Reshaping a nanobody against a Pseudomonas DUF2513 protein

The surface our nanobody covers on this Pseudomonas DUF2513 domain-containing protein has two parts. One is formed by two helices and their adjoining loops. The other is a loop rich in acidic and ring-shaped side chains, flanked by short strands.

Target sequence: MEIDWQLSRTILSALNELVPATRRDIDSGGLHNELKARGVKLGLTAHYLLTVDYLVKEGYINSAGAVGEEDGFPHPHHLMSGLTQTGKDKLKSLHN

Starting nanobody: EVQLVESGGGLVQAGGSLRLSCVASGIDISEDVMAWYRQPPGNERDWVATIIDESTYYADSVKGRFTVSRDNAKNTLYLQMNSLEPEDTATYYCWDGLNRIWGQGTLVTVSS

Predicted structure:
């Protein structure tokens, strides 16, 4: 699956703003709702969830834990505590 | 306020069919992750089926017998249950995955 770096930049940027500003972890669903409230077009919900999962697995996002299979998600959604240093560096590199 | 209200449960003979409904209010379910769970008497709540976008997913125990669907115009999630077995006896719950909200449940009893 080809990674959507435009969506990824949006996710990383919002997460890097929201977690420090609120001092609260945010899950994949909460971030989805926040981005929608801001007017962001997120496309297919499965694609969004896969993109978040990819960013966690590649070490860009600190996950405090995956919300597991009992939630019925085909792709585990994450409770996210912010960006890793690698994630912050990646976000910076996505600004051209 | 987000609310989910299930209906359609009842008593049915083994081999029979039922269709459950879950009417949502306070949200638009078309872009949400919606699921059905069930809790057999005296047991833990088990995942049954999920719908995301146009894709559906099922627990192995119900594949081929149950179908999850939604009618976005009615803001309603459905579970069509066919070839029911006594082991399907449970309270069935509607679940909104992005908001993490449960319905009140509807009881399905399958007699042998």
């Amino acid at each position: 699956m080809e990674i959507d770096w435009q969506l990824s930049r949006t996710i990383l940027s919002a997460l890097n703003e929201l977690v420090p500003a609120t001092r609260r972890d945010i899950d994949s669903g909460g971030l989805h709702n926040e981005l929608k409230a801001r007017g962001v077009k997120l496309g297919l919900t499965a694609h969004y969830l896969l993109t978040v999962d990819y960013l966690v697995k590649e070490g860009y996002i600190n996950s405090a834990g995956a919300v597991g299979e009992e939630d019925g998600f085909p792709h585990p959604h994450h409770l996210m505590s912010g960006l890793t240093q690698t994630g912050k560096d990646k976000l910076k590199s996505l600004h051209n | 306020e987000v609310q989910l209200v299930e209906s359609g449960g009842g008593l049915v003979q083994a081999g029979g069919s039922l269709r459950l409904s879950c009417v949502a209010s306070g949200i638009d379910i078309s872009e949400d992750v919606m699921a059905w769970y069930r809790q057999p008497p005296g047991n833990e709540r088990d995942w049954v089926a999920t719908i995301i976008d146009e894709s559906t997913y099922y627990a192995d125990s119900v594949k081929g017998r149950f179908t999850v669907s939604r009618d976005n115009a009615k803001n309603t999630l459905y579970l069509q249950m066919n070839s029911l077995e006594p082991e399907d006896t449970a309270t069935y719950y509607c679940w909104d995955g992005l908001n993490r909200i449960w319905g009140q449940g509807t009881l399905v009893t399958v007699s042998s």

Numbering runs sequentially along each chain rather than following an antibody scheme. At the start, the nanobody's CDR1 reaches target K36 and T45, CDR2 lies against target L44 to A46, and CDR3 meets target D27 to N33. Framework and CDR residues share the target loop around F73.

All structures and outcomes here come from a prediction model, and none is a laboratory measurement. Each design puts one mutation into the template, meaning the best nanobody so far, and is compared with it.

Problem: What does G97D do in CDR3, where glycine offers no side chain?

Solution: Predicted affinity stays about the same. The glycine has no steady contact, whereas aspartate touches target F73 and H77 and hydrogen bonds to H77. Binder L98 adds a backbone hydrogen bond to target N33, but binder W95 loses F73, so gains and losses may cancel. The template keeps glycine.

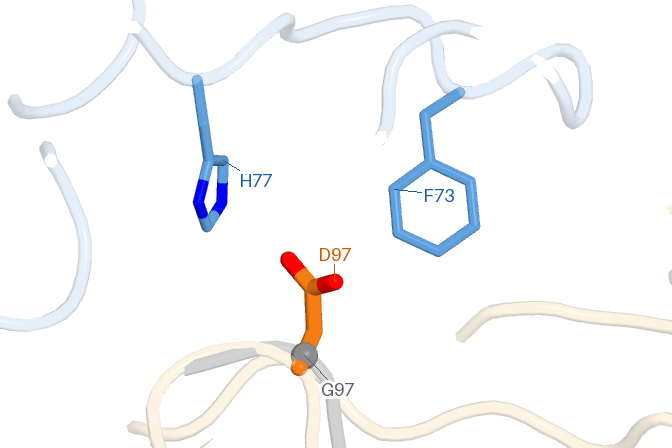
G97D near target F73 and H77, with the old side chain gray, the new one orange and target residues blue. Throughout, dashed lines are the polar contacts of just the one model drawn; the discussion ignores those that don't recur across predictions.

Problem: How does T50S, which removes a methyl group in CDR2, fare?

Solution: Computed binding hardly moves. The threonine has no regular partner on the target, while serine sits against target F73 and H75, and binder W47 also reaches F73. These additions bring no clear benefit, and threonine stays.

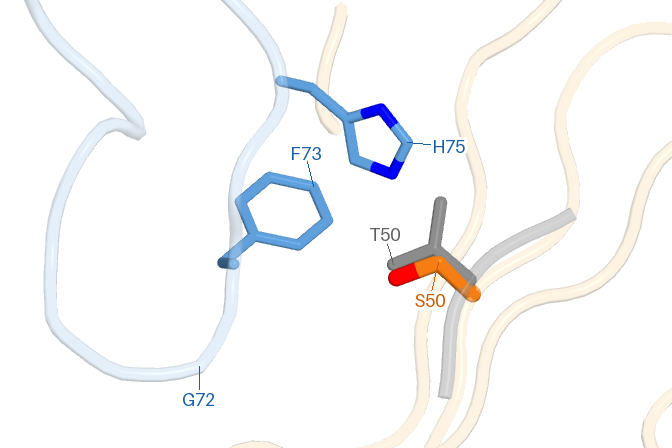
T50S with target G72, F73 and H75.

Problem: What about a large aromatic ring at the same position, T50Y?

Solution: The design comes out level in the prediction. Unlike threonine, tyrosine lies along target F73, P74 and H75 and hydrogen bonds to H75, while binder L98 picks up target T45. The contacts do not explain why this earns nothing. The template is unchanged.

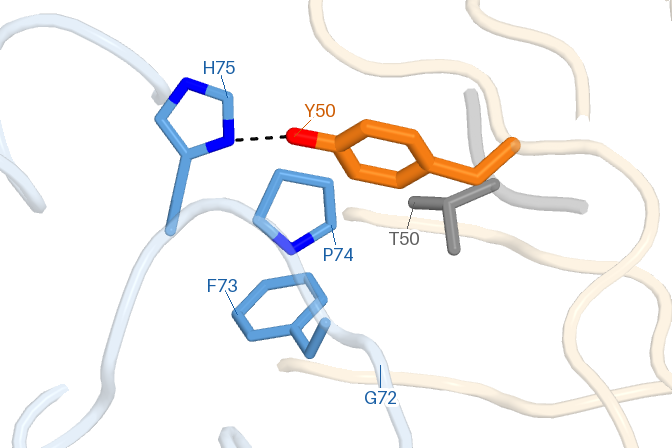
T50Y with target G72, F73, P74 and H75.

Problem: How does a positive charge in CDR3, G97K, affect the design?

Solution: The modelled interaction is about as strong as before. Lysine reaches where glycine cannot, forming a salt bridge with target D71 and touching F73 and H77. Binder W47 gains a hydrogen bond to the D71 backbone, and binder I52 meets F73 as W95 loses it. Opposite charges have now fared alike here, so charge alone seems not to decide this position. Lysine is not kept.

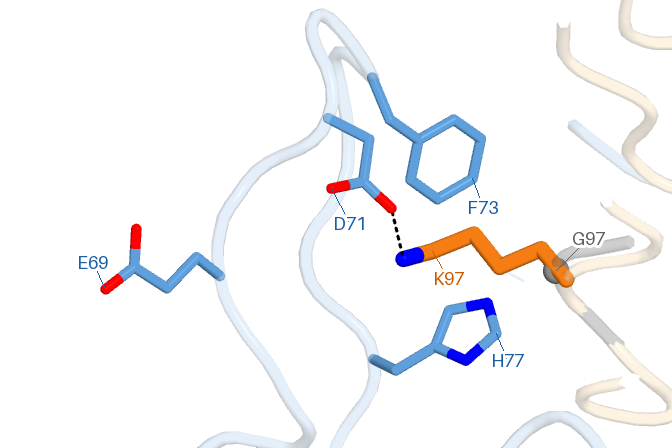
G97K with target E69, D71, F73 and H77.

Problem: What follows from L98M, which exchanges one hydrophobic CDR3 side chain for another?

Solution: Predicted affinity is higher. Leucine rests against G29 and H32 on a target helix, and methionine holds both while extending to target F73. Its longer, unbranched chain probably fits the space between helix and loop more easily. L98M enters the template.

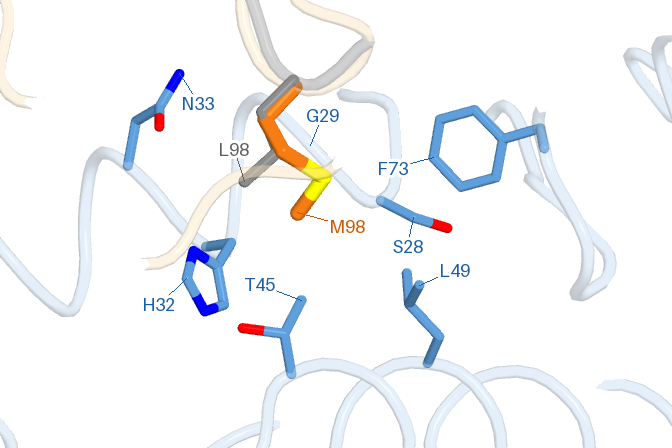
L98M among target residues including G29, H32, N33 and F73.

Problem: What happens with D32Q, which replaces an acid in CDR1 with a neutral amide?

Solution: Computed binding goes down. The aspartate only grazes target K36, and glutamine makes similarly faint contact with target N33 and K36. Attraction between opposite charges does not require tight contact, so losing the acid near that lysine is a plausible cause. Aspartate stays.

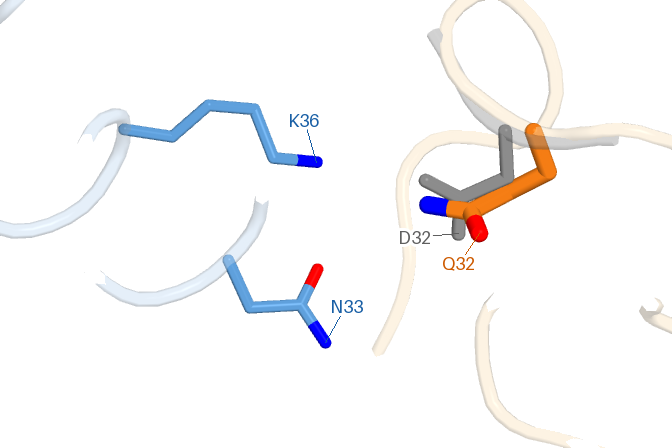
D32Q with target N33 and K36.

Problem: How does the design respond to a shorter CDR2 side chain, I52A?

Solution: This mutation is expected to hurt. Isoleucine nestles against T45 and A46 on the other target helix, while alanine keeps no lasting contact. The likely cost is the loss of a small hydrophobic patch, and the template retains isoleucine.

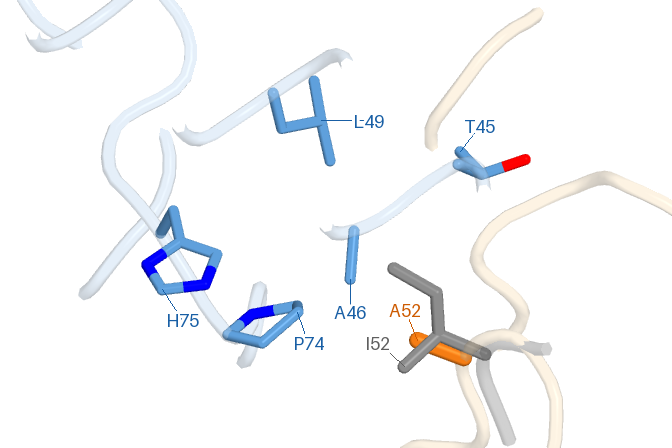
I52A with target T45, A46, L49, P74 and H75.

Problem: Back in CDR1, what is the effect of D32A?

Solution: The design comes out behind in the prediction. Aspartate's light touch on target K36 disappears, and alanine finds no replacement. Glutamine and alanine differ in size and polarity but both lack the negative charge, which supports an electrostatic role for binder D32. It remains in place.

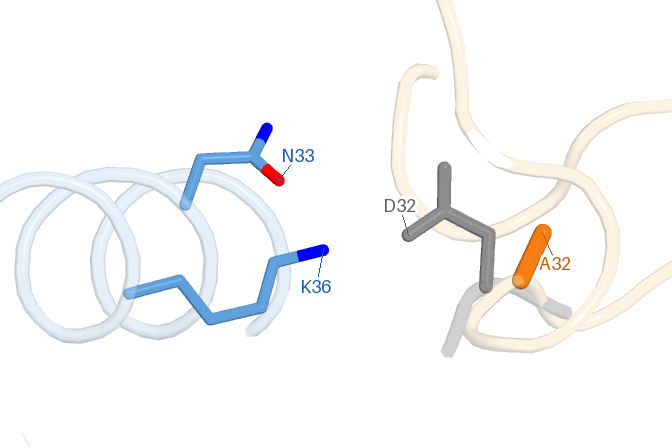
D32A with target N33 and K36.

Problem: What does I52H, a polar ring in CDR2, do?

Solution: Predicted affinity is much lower. Isoleucine has a defined seat against target T45 and A46, but with histidine the model cannot settle on a reliable arrangement, so there are no new contacts to interpret. A flat polar ring may fit this spot poorly. The mutation is dropped.

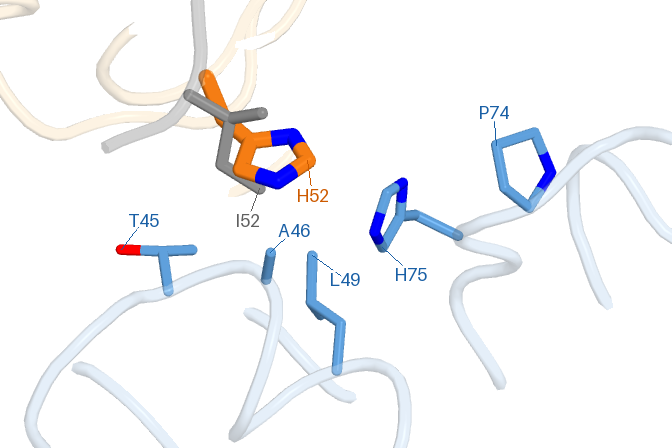
I52H with target T45, A46, L49, P74 and H75.

Problem: Does A35T, at the end of CDR1, make a difference?

Solution: Computed binding is essentially unchanged. Neither alanine nor threonine holds a steady contact with the target. Nearby, binder T50 gains target F73 while binder W95 loses it, which looks like an even exchange around the same ring. Alanine stays.

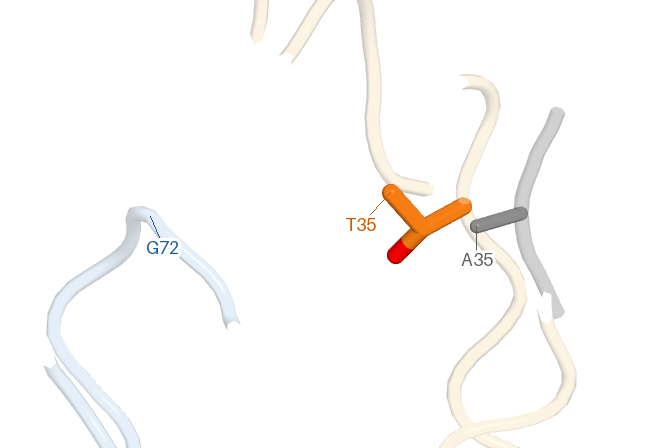
A35T with target G72.

Problem: How does a polar amide in CDR3, M98N, compare with methionine?

Solution: The modelled interaction gets much weaker. Methionine lies against target G29, H32 and F73. Asparagine retains G29 and hydrogen bonds to H32 and N33, but gives up the nonpolar contact with H32 and F73. Binder V33, I52 and D53 also gain contacts, to no avail. Polar groups must shed water to pair up, so the new hydrogen bonds probably repay less than the hydrophobic fit they replace. Methionine is retained.

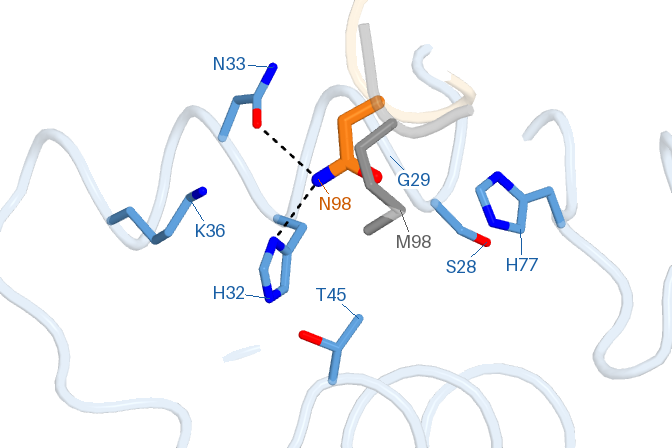
M98N among target residues including G29, H32, N33 and H77.

Problem: What comes of G97R, next to the methionine in CDR3?

Solution: This design comes out ahead in the prediction. Glycine just brushes target F73 and H77, whereas arginine lies against both and hydrogen bonds to the backbone of target V67. Binder M98 gains H77, although W95 loses F73.

Aspartate and lysine reached the same rings without a predicted gain, so arginine's flat tip and backbone bond may be the difference. Those two were tried before L98M, however, which makes the comparison imperfect. G97R joins the template.

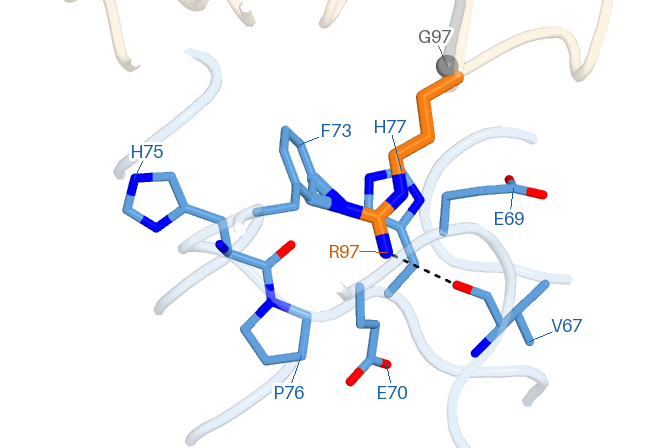
G97R among target residues including V67, F73, H75 and H77.

Problem: How does I52F, a larger hydrophobic residue in CDR2, perform?

Solution: Computed binding falls sharply. In the current template, isoleucine touches target T45, A46 and H75. Phenylalanine keeps A46 and H75 and adds F73 and P74, but leaves T45. It seems that shape matters along with hydrophobicity, and that extra loop contact cannot replace the fit against the helix. Isoleucine stays.

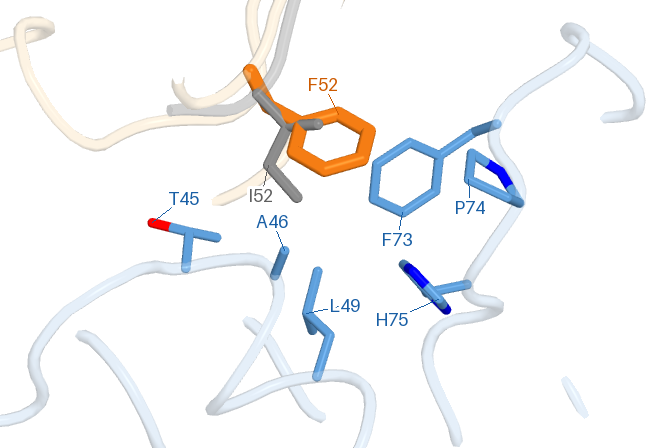
I52F with target T45, A46, L49, F73, P74 and H75.

Problem: What does a long, flexible CDR2 side chain bring in T50M?

Solution: Predicted affinity is little changed. Threonine now touches target F73, and methionine keeps that contact and adds E70. Binder W47 trades target G72 for E70, binder Y57 gains F73, and binder R97 bonds to the target G68 backbone, while M98 loses H77. The contacts appear to reshuffle without net benefit, so threonine remains.

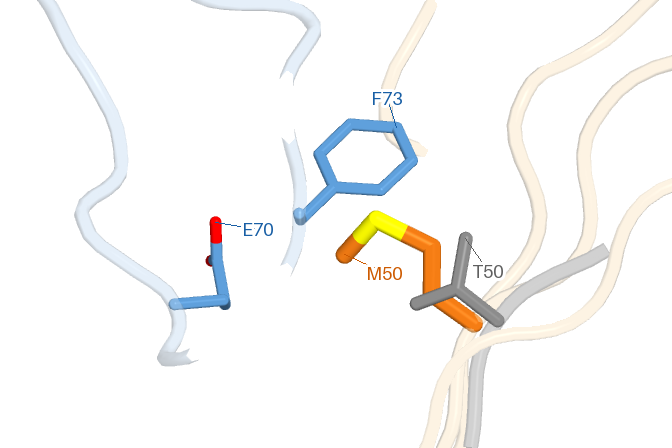
T50M with target E70 and F73.

Problem: What happens when R97L makes this CDR3 position purely hydrophobic?

Solution: The modelled interaction gets weaker. Leucine touches target F73 and H77 as arginine does, but cannot make its hydrogen bond to the V67 backbone. Binder M98 also loses H77, while binder Y37 gains target D71. This strengthens the inference that covering the rings is only part of arginine's contribution. The template keeps R97.

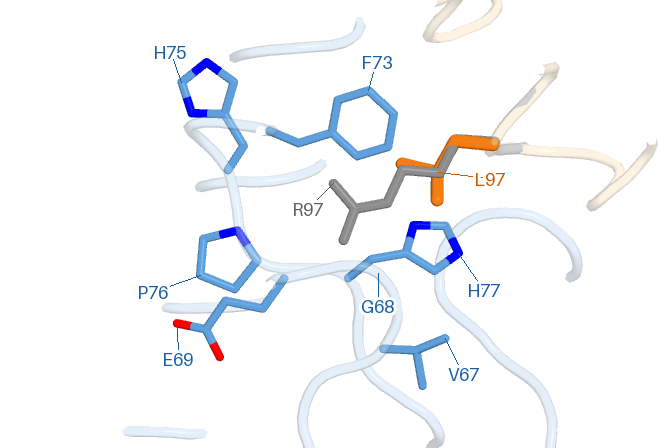
R97L among target residues including V67, F73, H75 and H77.

Problem: What is the outcome of M98T, a short, branched residue in CDR3?

Solution: The swap is expected to hurt. Methionine here spans target G29, H32 and H77, with a backbone hydrogen bond to N33. Threonine keeps only G29. Like asparagine, it is probably too short and polar to fill the space, and it is discarded.

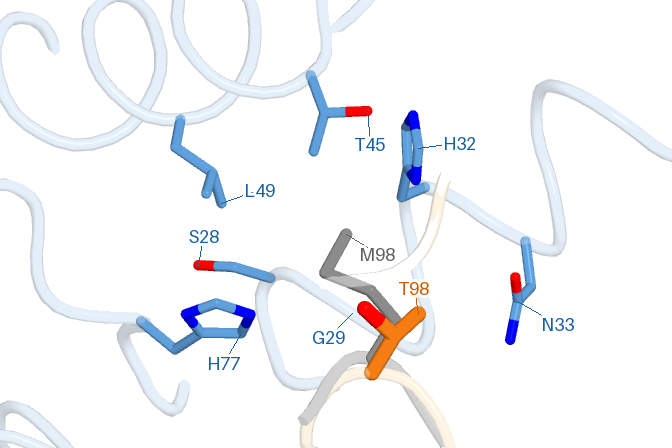
M98T among target residues including G29, H32, N33 and H77.

Problem: Does moving a branch point matter, as in the CDR2 mutation I52L?

Solution: Yes, predicted affinity is lower. Leucine preserves isoleucine's contacts with target T45 and A46 but exchanges H75 for F73. Binder W47, T50 and Y57 gain loop contacts, while neighboring binder D53 loses its hold on target L44 and T45, including a hydrogen bond to the T45 backbone. Isoleucine's shape may help position that neighbor, and it stays.

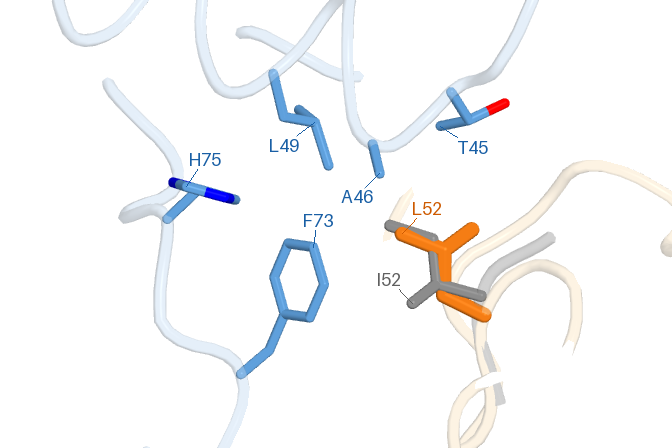
I52L with target T45, A46, L49, F73 and H75.

Problem: How does I52H fare in a template that now contains R97?

Solution: It again finishes far behind in the prediction. This time the contacts can be read: histidine touches target A46 and F73, losing isoleucine's T45 and H75. Binder D53 also lets go of T45, and binder V33 loses F73. New loop contacts from binder Y37, W47 and T50 evidently do not compensate. Isoleucine is kept.

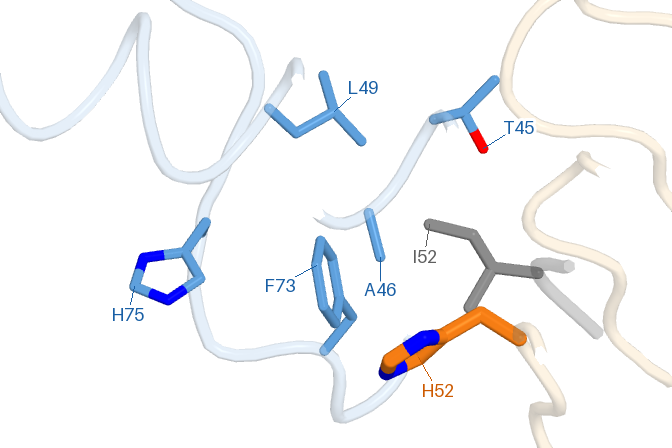
I52H with target T45, A46, L49, F73 and H75.

Problem: What does N99Y do by placing an aromatic ring in CDR3?

Solution: Computed binding goes up. Asparagine hydrogen bonds to target N33, whereas tyrosine rests against it. Binder Y37 gains target F73 and binder T50 bonds to the target G72 backbone, while binder E31 loses its salt bridge with target K36 and M98 loses H77. A broad ring may cover N33 better than a small amide, though the shifts elsewhere could also contribute. N99Y enters the template.

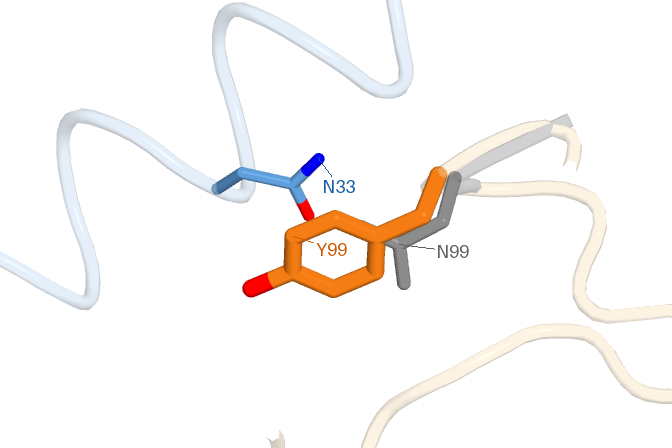
N99Y with target N33.

The best design overall combines G97R/L98M/N99Y, all in CDR3. It comes out far ahead of the starting nanobody in the prediction, and its interface is modelled with confidence.

Final nanobody: EVQLVESGGGLVQAGGSLRLSCVASGIDISEDVMAWYRQPPGNERDWVATIIDESTYYADSVKGRFTVSRDNAKNTLYLQMNSLEPEDTATYYCWDRMYRIWGQGTLVTVSS

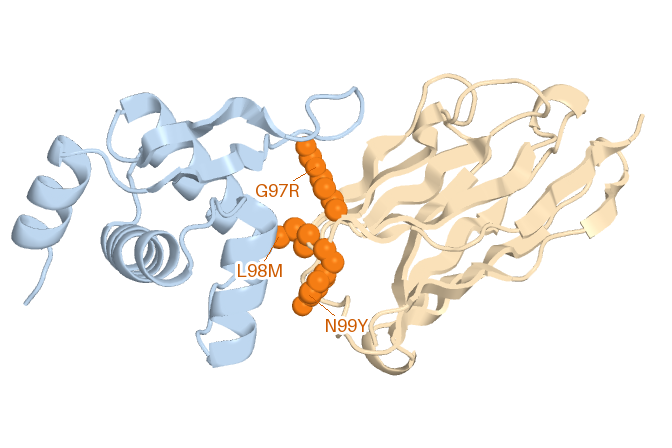
The final complex, with the target pale blue, the binder pale orange and the side chains that differ from the start as orange spheres.

So what does this target want? In CDR3, the predictions favor arginine at 97, lying against target F73 and H77 and bonding to the backbone of V67 and H75. They favor a long hydrophobic methionine at 98 over target G29 and H32, and tyrosine at 99 against target N33. In CDR2 they prefer isoleucine at 52, on target T45 and A46, beside binder D53 and its hydrogen bonds to their backbone. In CDR1 they favor aspartate at 32, which forms a salt bridge with target K36 in the final model.

Binder V33, Y37, W47 and W95 gather around target F73, and binder R100 pairs with target D27, though none of these is tested by mutation. Positions 50 and 35 tolerate the replacements tried, without predicted gain.

The predictions argue against short polar residues at 98, leucine in place of arginine at 97, and removing the charge at 32. They also disfavor every replacement tried at 52, especially the rings. Across this surface, they seem to reward a close fit against the helices and a well-placed backbone bond more than simply adding contacts to the F73 loop.